# Designing a minibinder against a DUF1993 domain-containing protein

The target is a DUF1993 domain-containing protein from Hyphomicrobiales.

Target sequence: MESPVPGLMRSLAALDGILRKAETYCAQEGLDPKVMLEARLAATMKPMTHQIRLACNEATELVARLAMDETASIEGAYATFADLHSSVEKARAFIASVPESAFAMADERVIPVVFDEEEVDCSAHRYLTEYAIPNFYFAMTTTYAILRNRGVPVNKKDFLGVGGA

Starting binder sequence: GPRFNDRGELSEGEYQEVREEYFARMFAKKRRQGKSEEEAERIAATQAEELVESLRVALAEARERGLLSPETAYRLTIAEYRQDLQ

Computed backbone of the complex, before any changes:
């Protein structure tokens, strides 16, 4: 299997960039950062901080499951912008530590995934394309939408990581 | 299922039932993942409180705006958090 790490590294860097724009926006507008951090796209959805937790943990989980047949999550607080930046950095550090060669036999793994409270054994390809990557981008997209809805000047170039680090 | 009063509110007892059920399931999950009892308890307690707070927010909005019934707001909020138990 081709390693998913390069794409995830780029996406997590873009996510961190979006968070920095949100942080700068709060400072420029005199907004309490807690208001932004706790913002939700809908009252029934998780706040922005939890979307970051989901994105980071989906990235580390999919790498650990495909390359090592293990689980991995970033533990810690998700209450401040500093916490969120730290969690993104830790997620990037973890996945960057996993070499391309670790994915060589990933296509032979069977990945148990829970769909609608039932466990289904998935191929590595199905797990990645139908579960893990969609969940990762759900969290990233929801974060983008929350911030844009709150007035943060982010656009699709920021989300895709074009022109940024 | 949840029992709402005439104003679309849950009792504190019902919030406590939601908290305890989620705590137990998250604690068990974190223990299976190899977390210590202390760490699993800390994570489960924190996330159970996050669910309860989210549910309070969702039900308050349902009462105020009327776009969703209290039942629907409850079910959608619970579904968001149950994804983390997978």
């Amino acid at each position: 299997m081709e390693s998913p790490v390069p794409g995830l590294m780029r996406s997590l860097a873009a996510l961190d960039g979006i968070l920095r724009k949100a942080e700068t926006y709060c400072a420029q507008e005199g907004l309490d950062p807690k208001v932004m951090l706790e913002a939700r796209l809908a009252a029934t959805m998780k706040p922005m901080t939890h979307q970051i937790r989901l994105a980071c943990n989906e990235a580390t989980e999919l790498v650990a499951r495909l390359a090592m047949d293990e689980t991995a999550s970033i533990e810690g607080a998700y209450a401040t912008f500093a916490d969120l930046h730290s969690s993104v950095e830790k997620a990037r550090a973890f996945i960057a530590s996993v070499p391309e060669s670790a994915f060589a036999m990933a296509d032979e793994r069977v990945i148990p995934v829970v769909f609608d409270e039932e466990e289904v054994d998935c191929s590595a390809h199905r797990y990645l394309t139908e579960y893990a990557i969609p969940n990762f981008y759900f969290a990233m997209t929801t974060t983008y939408a929350i911030l844009r809805n709150r007035g943060v000047p982010v656009n699709k170039k920021d989300f895709l990581g074009v022109g940024g680090a | 299922g949840p029992r709402f009063n005439d104003r679309g509110e849950l009792s504190e007892g019902e919030y406590q039932e939601v908290r305890e059920e989620y705590f137990a399931r998250m604690f068990a999950k974190k223990r299976r993942q190899g977390k210590s009892e202390e760490e699993a308890e800390r994570i489960a307690a924190t996330q159970a409180e996050e669910l309860v707070e989210s549910l309070r927010v969702a039900l308050a909005e349902a009462r105020e705006r009327g776009l969703l019934s209290p039942e629907t707001a409850y079910r959608l909020t619970i579904a968001e958090y149950r994804q983390d138990l997978q």

All structures and outcomes here are computed predictions, untested by experiment.

## Around the target's Ala43 and Thr44

The first mutant carries Glu61→Asp in the binder's second helix, and its predicted affinity is a large improvement over the starting design. Both acids rest against target Ala43, but aspartate is one methylene shorter. Elsewhere, binder Arg25 gains a salt bridge to target Glu117, and binder Val57 settles against target Arg40. The shorter side chain may let the helix seat better. This mutant becomes the running best.

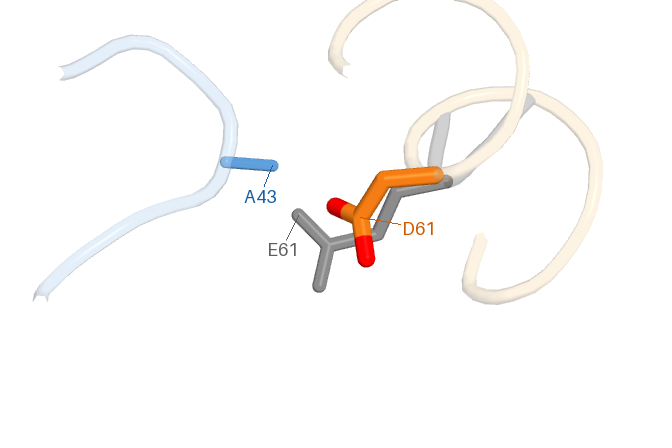
Glu61→Asp beside target Ala43, with the old side chain in gray, the new one in orange and the target's residues in blue. Dashes in these pictures mark polar contacts in a single prediction; some don't hold up in repeat predictions, and the text doesn't count them.

For Tyr22→Leu + Thr77→Val + Tyr81→Phe, the calculations indicate less favorable complex formation, so the running best stands. Binder position 22 has no lasting contact in either form. Val77 packs against target Thr44, which threonine only grazes, and Phe81 still lies against target Lys46, but binder Glu80 loses its contact with target Met45. Each change removes a hydroxyl group, and their effects cannot be separated.

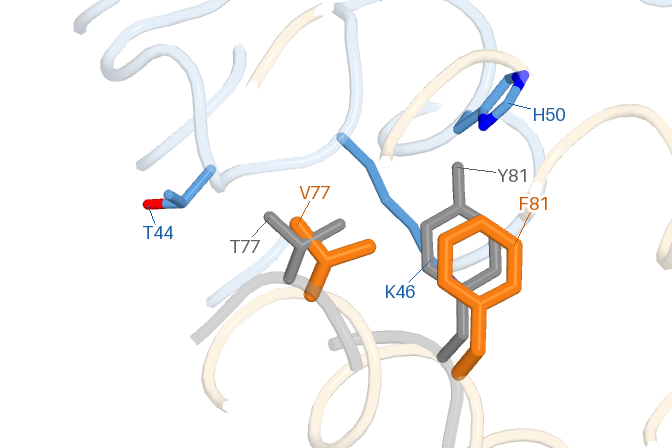
Tyr81→Phe and Thr77→Val with target Thr44, Lys46 and His50.

Ala73→Leu probably brings a large loss in affinity, as modelled, and is dropped. Alanine, in the third helix, only brushes target Thr44, whereas leucine packs against it. Meanwhile, binder Val57 leaves target Arg40 and binder Ala58 leaves target Thr44. The added bulk seems to make its own contact at the expense of the neighboring helix.

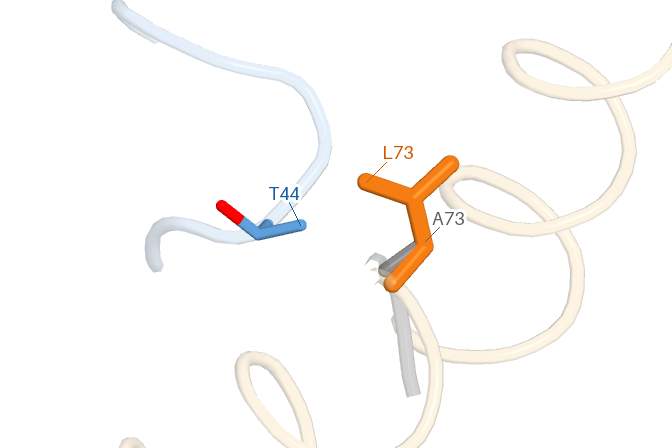
Ala73→Leu beside target Thr44.

With Gln47→Ile + Leu76→Arg + Glu80→Met, predicted affinity declines steeply from the running best. Beforehand, Gln47 grazes target Arg53, Leu76 lies against target Thr44, and Glu80 against target Met45 and Lys46. The mutant cannot be placed reliably on the target, so its contacts are unknown. Adding a positive charge and removing a negative one near target Lys46 could be unfavorable, but no single change can be blamed.

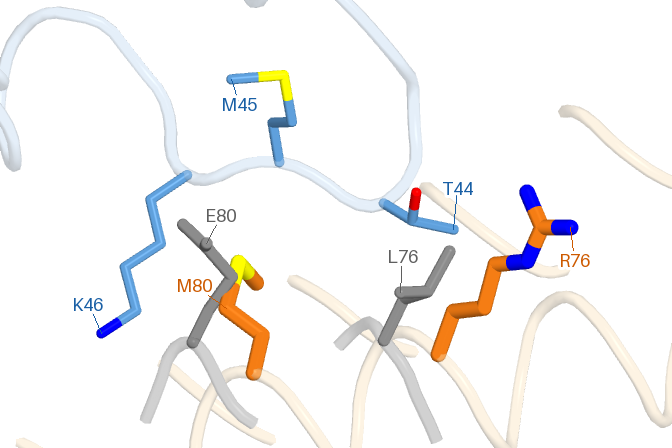
Glu80→Met and Leu76→Arg with target Thr44, Met45 and Lys46.

The calculations indicate that Ile43→Glu + Ala58→Met strongly disfavors complex formation. In the running best, binder Ile43 lightly touches target Glu75 and binder Ala58 sits against target Thr44. Again, no trustworthy bound arrangement emerges. Methionine may crowd the target loop, or the new acid may repel target Glu75. Neither change is kept.

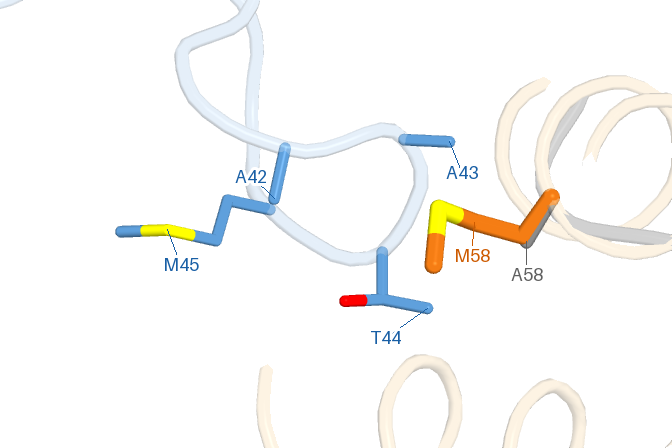
Ala58→Met laid onto the earlier design's pose, with target Ala42, Ala43, Thr44 and Met45.

## The acidic loops at target Glu117 and Glu75

Arg25→Asn probably makes no real difference to predicted affinity. Arginine reaches from the first helix to form a salt bridge with target Glu117, while the short, neutral asparagine holds no steady contact. The bridge therefore appears to be worth little, as is common when water competes for both charges. The running best retains Arg25.

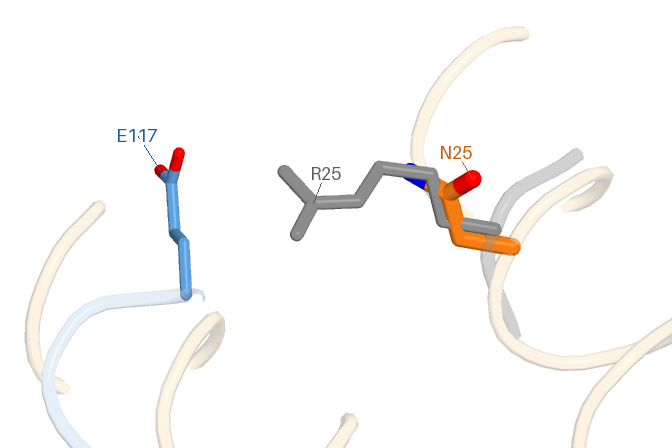
Arg25→Asn with target Glu117.

Gln47→Arg + Ala73→Ser gives a predicted improvement over the running best and replaces it. Where glutamine only skims target Arg53, Arg47 packs against it and forms a salt bridge with target Glu75, which may offset the closeness of the two positive charges. Binder Gln33 also gains contact with target Thr71. Ser73, like alanine, scarcely reaches target Thr44. The contacts point toward position 47, although the gain belongs to the pair.

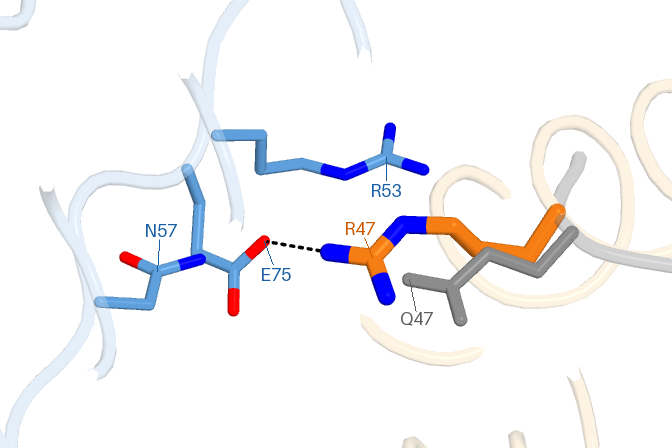
Gln47→Arg with target Arg53, Asn57 and Glu75.

Glu21→Arg + Arg47→Lys is calculated to disfavor the complex strongly and is discarded. Binder position 21, in the first helix, has no stable contact either way. Lys47 stays near the positive target Arg53 but loses both the packing and the bridge to target Glu75. Binder Lys35 also leaves that glutamate, and binder Glu80 loses its backbone hydrogen bond with target Lys46. Lysine may keep arginine's repulsion without its compensations, though the charge reversal at 21 could also contribute.

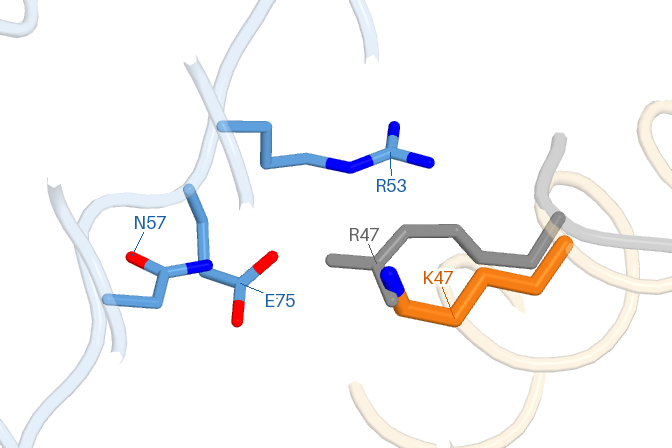
Arg47→Lys with target Arg53, Asn57 and Glu75.

For Ser73→Ala + Gln86→Asp, the likely reading is no real difference in predicted affinity, and the running best stands. Binder position 73 remains at the fringe of target Thr44, and the terminal Asp86 lies against target Val114 as glutamine does. Unless the effects cancel, both positions tolerate these exchanges.

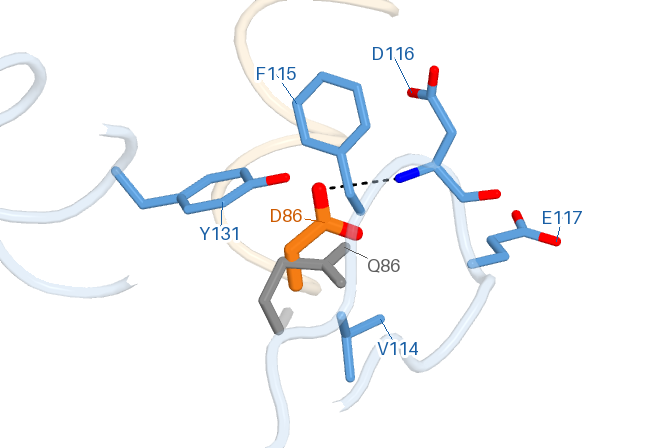
Gln86→Asp with target Val114, Phe115, Asp116, Glu117 and Tyr131.

## The basic stretch from target Arg40 to Arg53

Glu80→Lys produces a large predicted decline from the running best. Glutamate, in the third helix, rests on target Met45 and makes a backbone hydrogen bond with target Lys46. With lysine, the binder has no dependable placement. Here a lone change is responsible, plausibly because it brings a long, positive side chain to an already basic loop. Glu80 stays.

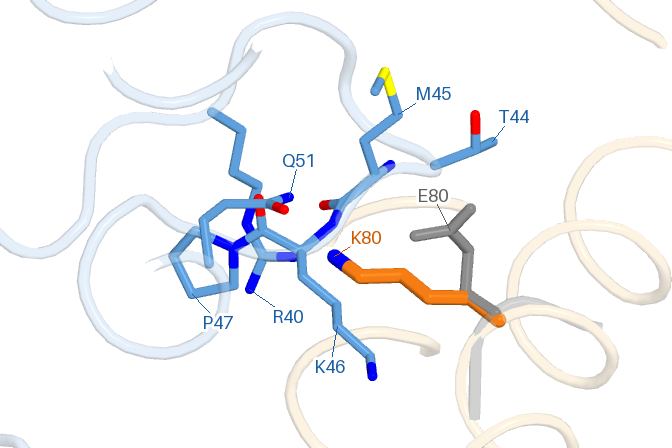
Glu80→Lys laid onto the earlier design's pose, with target residues including Arg40, Thr44, Met45 and Lys46.

The calculations indicate that Val57→Ile + Ser73→Ala + Ile78→Met favors complex formation, and this mutant becomes the running best. Ile57 keeps valine's contact with target Arg40, and its extra carbon may fit better along the arginine's aliphatic stem. Ala73 hardly meets target Thr44, binder position 78 has no regular contact before or after, and binder Tyr81 loses a hydrogen bond to target His50. The contacts do not clearly explain the gain.

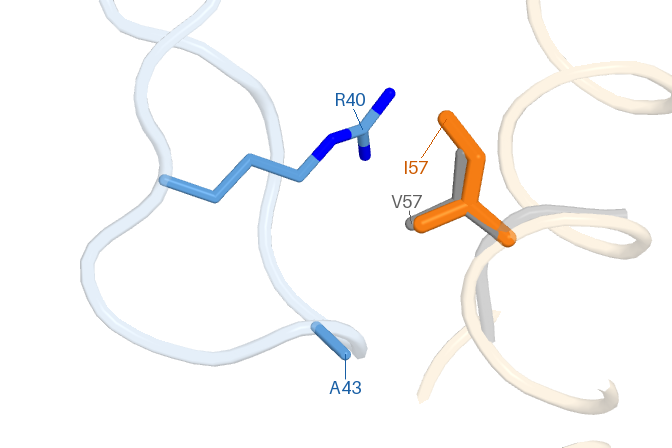
Val57→Ile with target Arg40 and Ala43.

Arg47→Leu + Ile57→Met probably costs a great deal of predicted affinity and is set aside. Leucine cannot form the salt bridge to target Glu75 and only grazes target Arg53. Met57 still lies against target Arg40, while binder Gln86 loses a hydrogen bond to target Tyr131. Removing the arginine is the more visible disruption, but the flexible methionine may also fit less well than a branched residue.

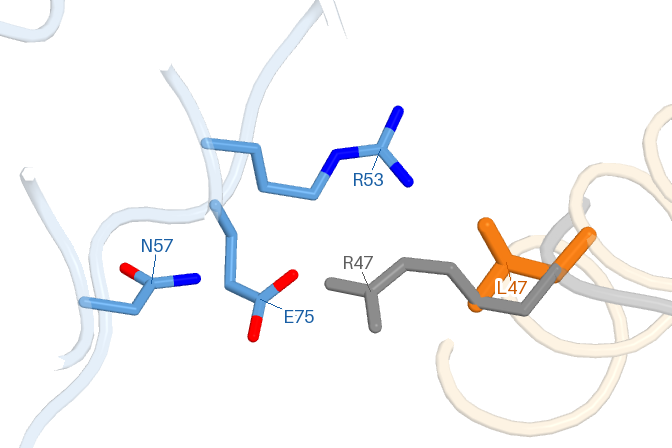
Arg47→Leu with target Arg53, Asn57 and Glu75.

With Glu50→Ala, predicted affinity declines from the running best. This second-helix glutamate packs against target His50 and pairs with target Arg53, and alanine maintains neither contact. Binder Asp84 picks up a salt bridge to target Arg53, apparently without making up the loss. Glu50 is retained.

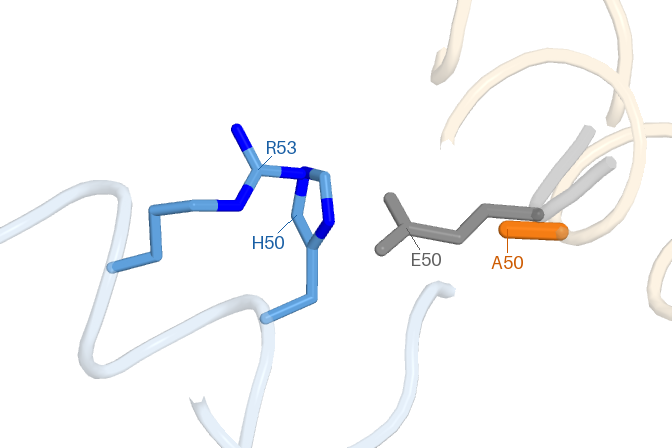
Glu50→Ala with target His50 and Arg53.

Gln33→Glu + Arg47→Glu + Asp61→Glu strongly disfavors the complex in the calculations, and none of these changes is kept. Glu33 and Glu47 only brush target Thr71 and Arg53, respectively, while Glu61 still rests on target Ala43. Target Glu75 loses its bridges to binder Arg47 and Lys30 and its packing with binder Ile43, and now has binder Glu39 close by. Binder Ile57 also leaves target Arg40. Excess negative charge facing target Glu75 is a reasonable explanation, though undoing the earlier gain at 61 may matter too.

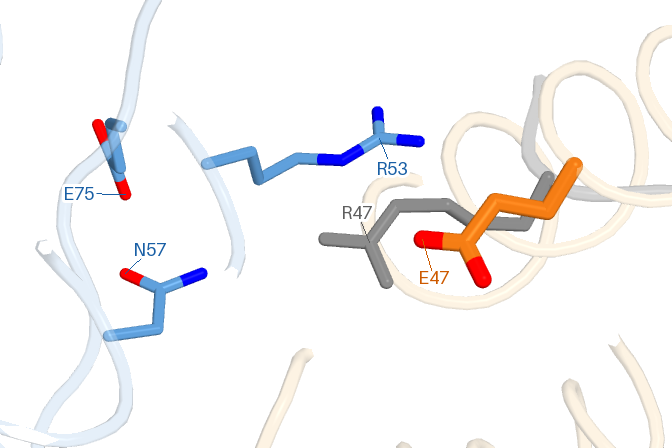
Arg47→Glu with target Arg53, Asn57 and Glu75.

## The binder's tail and third helix

Arg42→Ala + Gln86→Asn probably leaves affinity about the same, as modelled, so the running best is unchanged. Binder position 42 has no persistent contact with either side chain. Gln86 packs against target Val114 and Tyr131, hydrogen bonding to the valine's backbone and to the tyrosine. The shorter asparagine keeps only the valine packing, which suggests that these terminal hydrogen bonds contribute little.

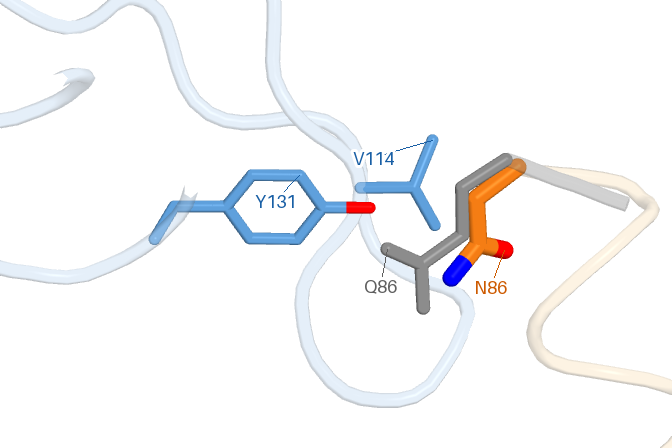
Gln86→Asn with target Val114 and Tyr131.

Glu80→Asp shows no appreciable departure from the running best in predicted affinity and is not adopted. Glutamate packs against target Met45 and Lys46, whereas aspartate only skims them and Thr44. Binder Gln86 also loses its hydrogen bond to target Tyr131. Set beside the lysine mutant, this suggests that charge matters more than close packing at position 80.

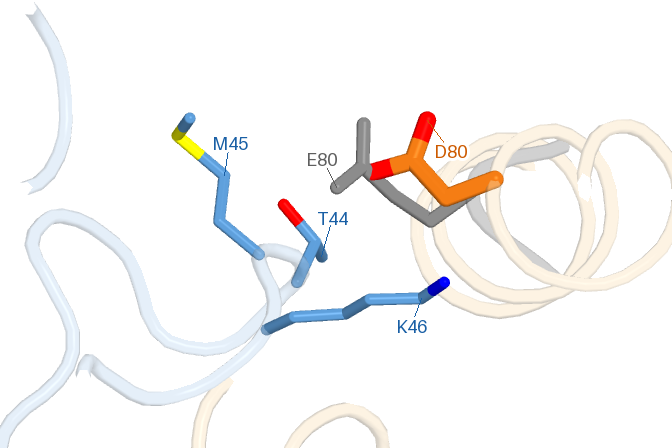
Glu80→Asp with target Thr44, Met45 and Lys46.

## The whole interface

The best design overall carries Gln47→Arg + Val57→Ile + Glu61→Asp + Ile78→Met, with position 73 back at alanine. Its predicted binding is far better than that of the starting design, and its interface is modelled with confidence.

Final binder sequence: GPRFNDRGELSEGEYQEVREEYFARMFAKKRRQGKSEEEAERIAATRAEELVESLRIALADARERGLLSPETAYRLTMAEYRQDLQ

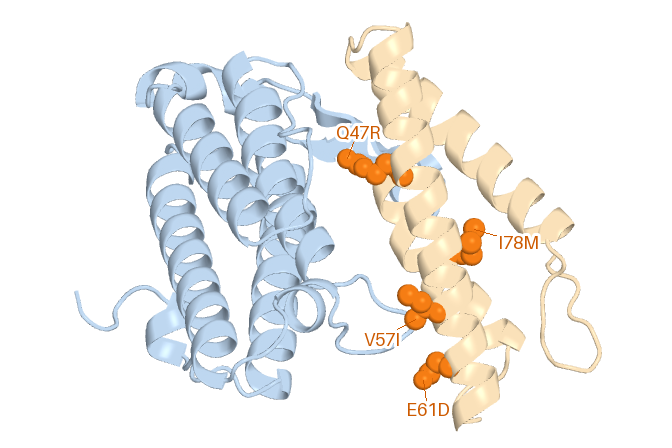
The final complex, with the target in pale blue, the binder in pale orange and the side chains that differ from the start as orange spheres.

The predictions favor a binder that meets the target's basic stretch with acids: Glu50 against target His50 and Arg53, and glutamate or aspartate at 80 near target Lys46. Binder Asp84 also pairs with that lysine, though it is never varied. Facing target Glu75, they favor positive charge, supplied by binder Lys30 and Arg47. Arginine seems best suited to position 47, although every replacement there comes with other changes.

Along the target loop from Arg40 to Thr44, the predictions favor a close match in size. The short acid Asp61 is the clearest single gain. It is accompanied by a branched hydrophobic residue at 57, alanine at 58, alanine or serine at 73, and leucine at 76. The salt bridge from binder Arg25 and the hydrogen bonds from binder Gln86 appear dispensable.

The changes to avoid, according to single mutants, are a bulky leucine at 73, lysine at 80 and removal of the acid at 50. With less certainty, the predictions also argue against bulk at 58, positive charge at 76 and acids facing target Glu75.